Mutating a minibinder against an LprI domain protein

The target was a lysozyme inhibitor LprI N-terminal domain-containing protein from the Rhizobium/Agrobacterium group.

Target sequence: MTSKLAAILLSGTLATTLLAPNLATPAAAASFDCERTDLAPDEKVICDTRVLNDADVKMVTTFDILTSLLAMGNRDKLREEQSAWLKKRQACGGDAACLTGAYEERMKQLNEAYEGLSRPL

Starting binder: MEEFSSEEYLALLEIIRVVLNSGNDREYVIEQLEEILEWMKENGFSEKAIELAERVLERYKRS

All structures and effects on binding described here were computed, not measured.

Variant 1. The binder mutations I15Q and V56N replaced residues in helices 1 and 3 that both rested against target I65, with V56 also touching T61. The pair was predicted to destabilize the complex severely. No reliable pose emerged, so the new contacts were unknown, but polar amides probably made poor partners for the hydrophobic I65. The starting binder remained the current lead.

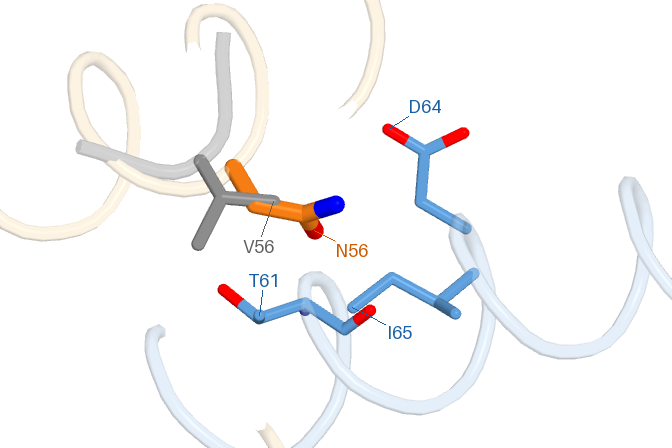
V56N overlaid on the earlier pose near target T61, D64 and I65, with the old side chain gray, the new one orange and target residues blue. These views use one predicted model apiece and draw its polar contacts as dashes; the text counts only contacts that most of the models share.

Variant 2. R17D and L20A altered helix 1, where R17 grazed target Y114 and L20 lay against N111 and Y114. Predicted affinity fell, and both were dropped. D17 stayed peripheral, while A20 lost both partners and only brushed target K58. Alanine was probably too short to cover the tyrosine ring, although the charge reversal may have contributed.

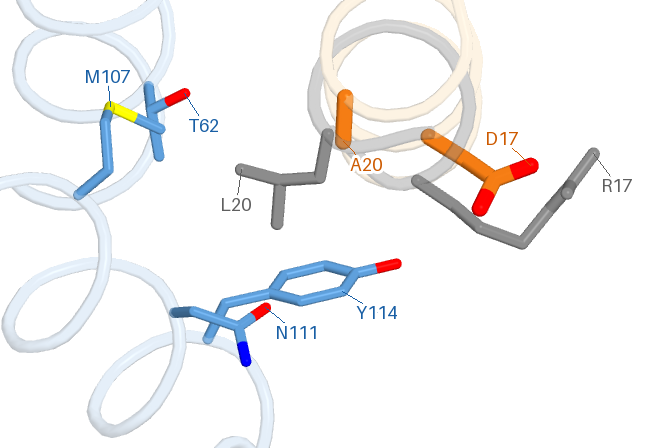
L20A and R17D near target M107, N111 and Y114.

Variant 3. Q32R changed a helix 2 residue with no lasting target contact, and R55K a helix 3 residue salt-bridged to target D64. When they entered the current lead, modelled binding held steady, and neither was kept. R32 stayed out of the interface and K55 preserved the bridge, suggesting that either positive side chain could serve.

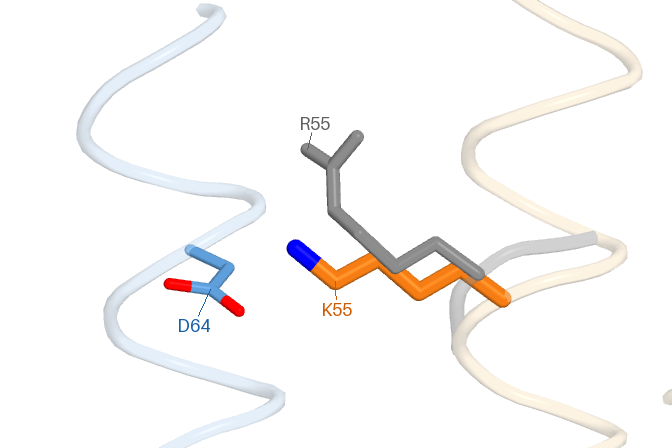
R55K beside target D64.

Variant 4. I16V shortened a helix 1 residue touching target I65, L66 and Y114, and S63D changed the binder's last residue, which skimmed A28 to A30, N53 and V57. The complex's computed stability was essentially unchanged, so the current lead stood. V16 lost L66 but held the other two, apparently enough, while D63 made only glancing contacts.

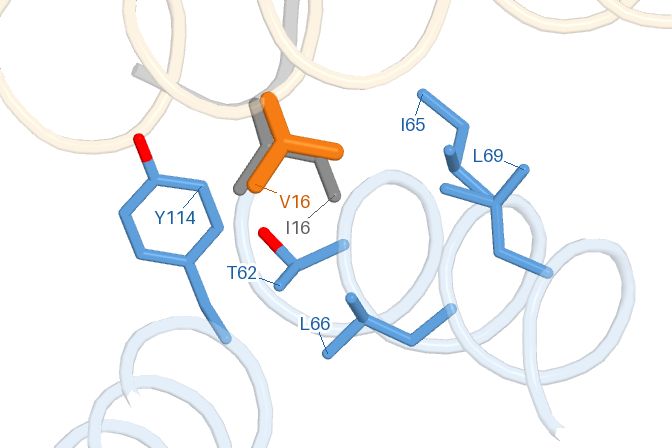
I16V among target I65, L66 and Y114.

Variant 5. E2D altered a loop residue lacking steady contacts, and Y60F a helix 3 residue lying against target V57 and T61. Expected affinity stayed level, and neither was adopted. D2 remained uninvolved, while F60 kept both partners and added target K58. The ring therefore seemed sufficient without its hydroxyl.

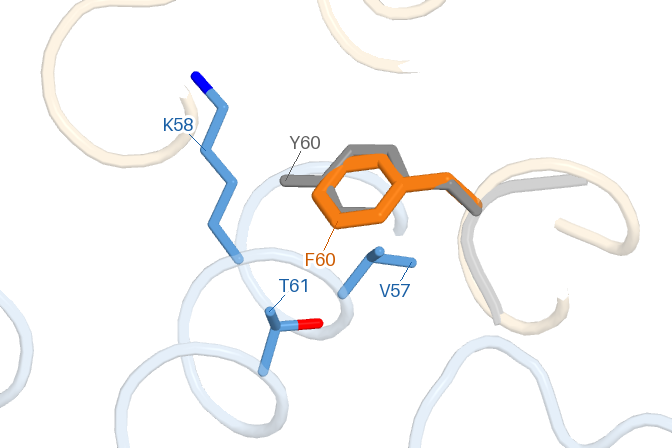
Y60F near target V57, K58 and T61, with the old binder overlaid on the new pose.

Variant 6. L13Y and I16Y enlarged two helix 1 residues: L13 touched target L69, Y114 and L117, and I16 touched I65, L66 and Y114. Predicted binding declined sharply, and the pair was discarded. Y13 retained only Y114. Y16 added target T62, but binder I15 lost target I65, and binder L20 lost Y114. Two bulky rings probably kept the helix from seating closely.

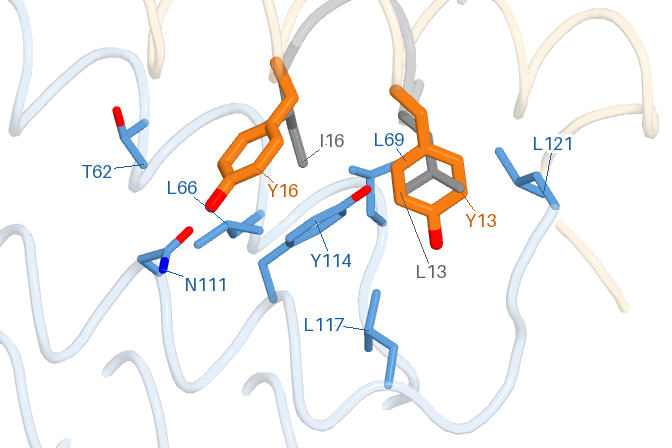
I16Y and L13Y near target L66, L69, Y114 and L117.

Variant 7. Y9R replaced a helix 1 residue resting on target L69, and R26K a helix 2 residue that hydrogen-bonded to N53 and salt-bridged to D54. Together they were predicted to stabilize the complex, and this variant became the current lead. R9 still lay against L69 and added a hydrogen bond to its backbone, while K26 kept the bridge but lost N53. The new bond may have helped, though neither mutation was tested alone.

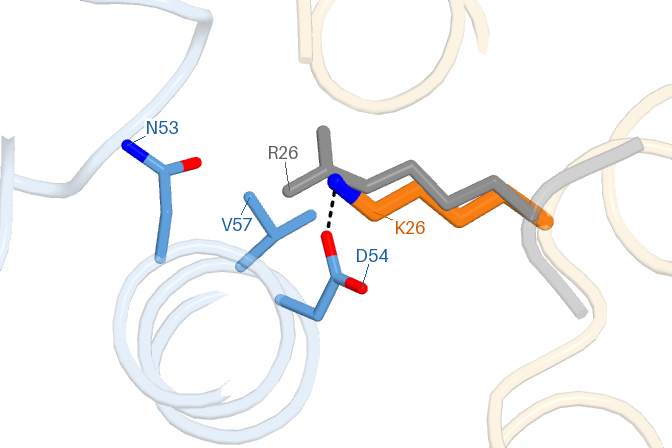
R26K beside target N53, D54 and V57.

Variant 8. L12Y changed a helix 1 contact with target L69, and E58Y a helix 3 residue with no regular partner. With both in the binder, computed affinity dropped, so neither was retained. Y12 touched target I65 as well as L69, and Y58 stayed clear of the target. The contacts did not explain the loss.

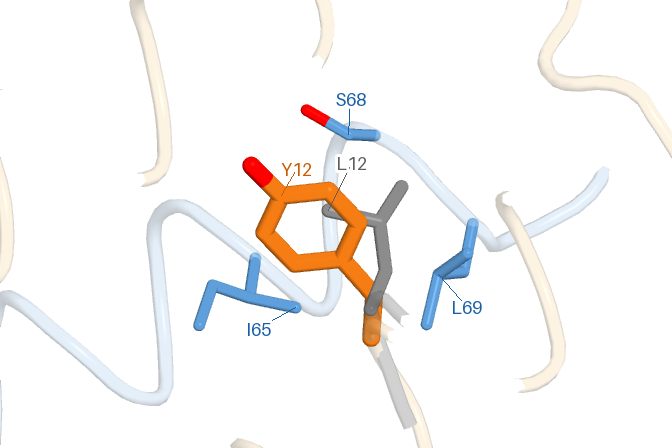
L12Y near target I65, S68 and L69.

Variant 9. S22F and S63L replaced two loop serines, the first grazing target K58 and the second now resting on V57. Modelled binding weakened, and the current lead stayed. L63 kept V57, but F22 found no steady partner, and binder G23 lost its backbone hydrogen bond to target K58. The phenylalanine may have disturbed that loop.

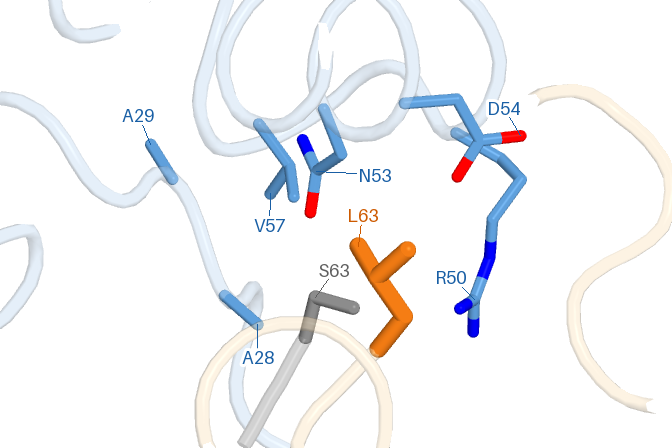
S63L near target N53, D54 and V57.

Variant 10. R9M replaced the arginine hydrogen-bonded to target L69, and S63D the serine against V57. The predicted result was a less stable complex, and both were set aside. M9 touched L69 without the hydrogen bond, and D63 slipped off V57. S63D had been tolerated in variant 4, which hinted at R9M, but the serine had only skimmed V57 then, so either loss could have mattered.

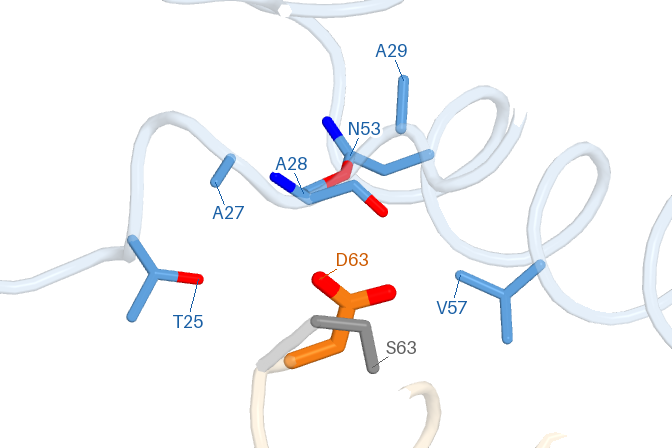
S63D near target A27, A28, N53 and V57.

Variant 11. R9Q changed the same partner of target L69, and K26H the lysine bridged to D54. Predicted affinity hardly moved, and neither was carried forward. Q9 touched L69 without bonding to its backbone, while H26 hydrogen-bonded to D54 and lay against it. Neither the arginine's bond nor this salt bridge therefore seemed indispensable.

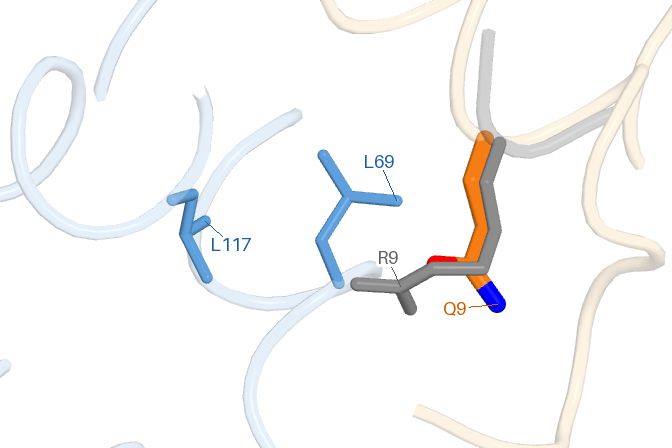
R9Q near target L69 and L117.

Variant 12. R59E reversed the charge of a helix 3 residue that touched target V57 and V60, hydrogen-bonded to T61 and salt-bridged to D64, while S63G removed a side chain resting on V57. Computed binding declined, and the pair was dropped. E59 retained only contact with T61 and sat close to the negative D64, and G63 merely brushed the target. Repulsion in place of attraction was the likeliest cause.

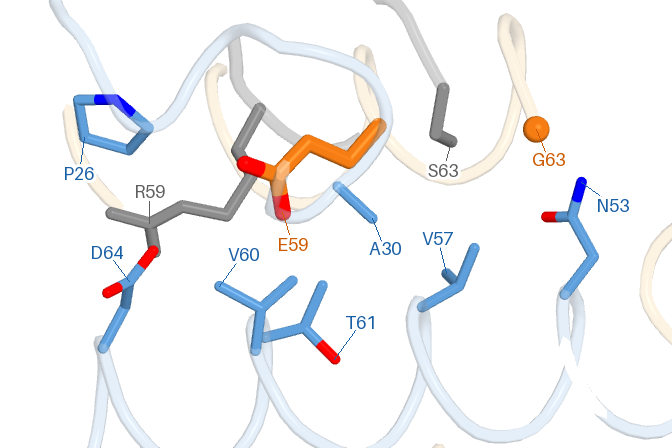
R59E and S63G near target V57, V60, T61 and D64.

Variant 13. R9H and L12R changed two helix 1 contacts with target L69, including R9's hydrogen bond. The complex was modelled as about equally stable, leaving the current lead in place. H9 kept the contact without the bond, while R12 lay along target I65, S68 and L69 and hydrogen-bonded to S68. These gains may have offset binder L13 losing target Y114 and L117.

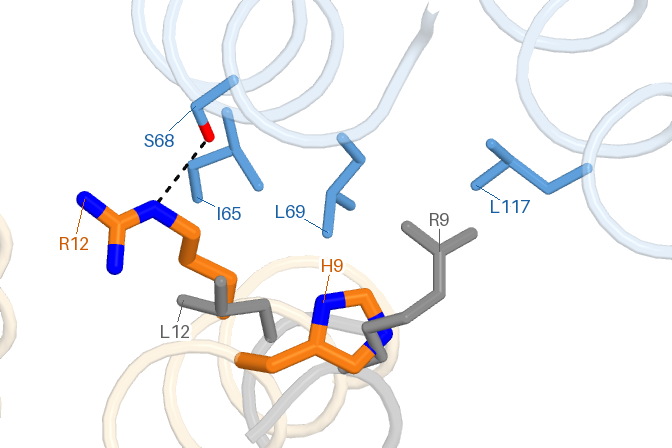
L12R and R9H near target I65, S68 and L69.

Variant 14. I16L reshaped the residue touching target I65, L66 and Y114, and W39K replaced a helix 2 residue with no persistent contact. Predicted affinity rose, making this the current lead. L16 kept all three partners and added target T62, and binder V19 moved from target K58 to T61. Leucine plausibly reached T62 without tyrosine's bulk, although K39, still outside the interface, could have helped indirectly.

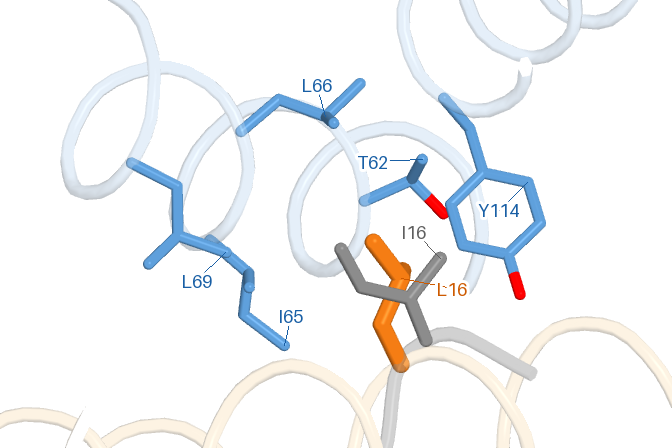
I16L among target T62, I65, L66 and Y114.

Variant 15. V19T and L20I altered helix 1 residues lying against target T61 and Y114, respectively. Modelled binding worsened, and neither was kept. Both contacts survived, but the backbone hydrogen bond to target K58 passed from binder G23 to I20, and binder K26 approached the like-charged target R50. The mutations may have shifted the end of the helix unfavorably.

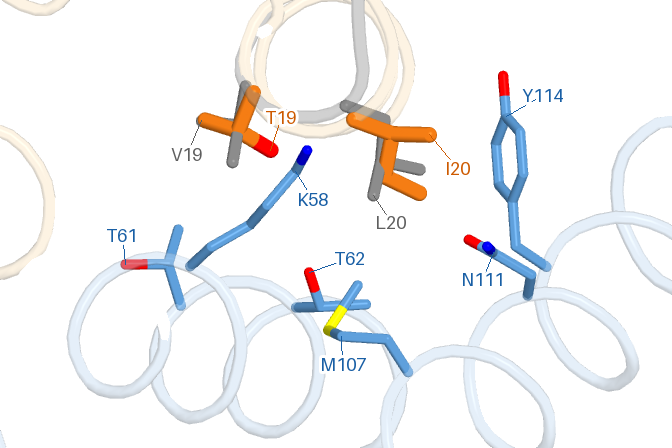
L20I and V19T near target K58, T61 and Y114.

Variant 16. F4L changed a loop residue touching target S68, and V56R a helix 3 residue against T61 and I65. Predicted stability stayed about the same, and the current lead stood. Both retained their contacts. R56 gained a salt bridge to target D64 while binder R55 lost its own, probably an even trade.

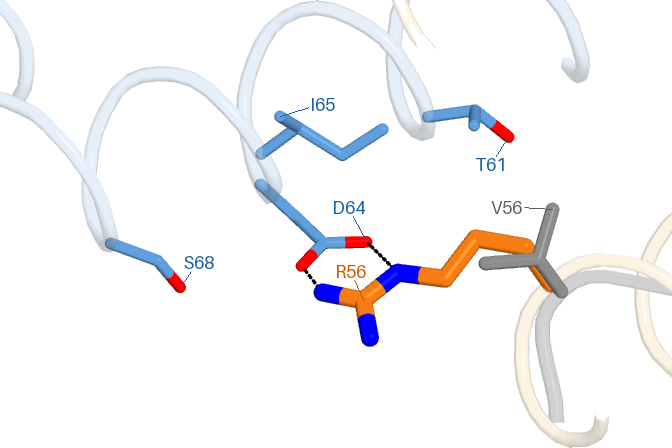
V56R near target T61, D64 and I65, with the old binder overlaid on the new pose.

The best design overall was variant 14, which carried Y9R, I16L, R26K and W39K. It had a confidently modelled interface and was predicted to bind better than the starting binder.

Final binder: MEEFSSEERLALLEILRVVLNSGNDKEYVIEQLEEILEKMKENGFSEKAIELAERVLERYKRS

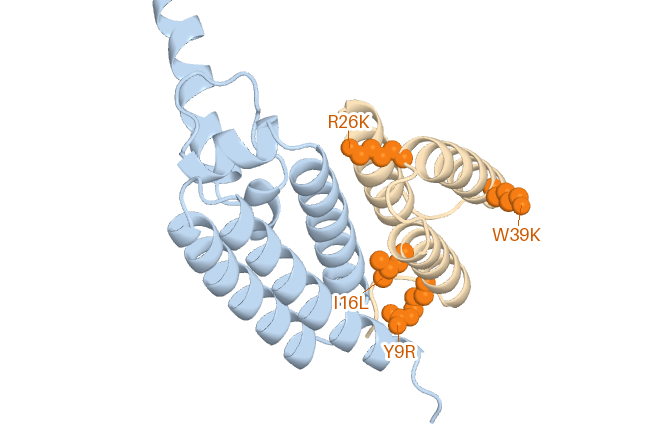
The final complex, with the target pale blue, the binder pale orange and side chains that differ from the start as orange spheres.

Because mutations came in pairs, lessons about single positions remained inferences. The predictions favored aliphatic side chains at binder positions 13, 15, 16 and 20, covering target I65, L66, L69 and Y114, with leucine at 16 in the best design. Position 56 accepted valine or arginine against target T61 and I65, and position 60 accepted either tyrosine or phenylalanine. Beside target L69, position 9 did well with arginine but tolerated glutamine and histidine.

The predictions also favored positive residues at binder positions 55 and 59 facing target D64, a positive or hydrogen-bonding residue at 26 facing D54, and a binder loop that kept G23 bonded to target K58. They argued against amides at both 15 and 56, tyrosines at both 13 and 16, alanine at 20 and a negative charge beside target D64.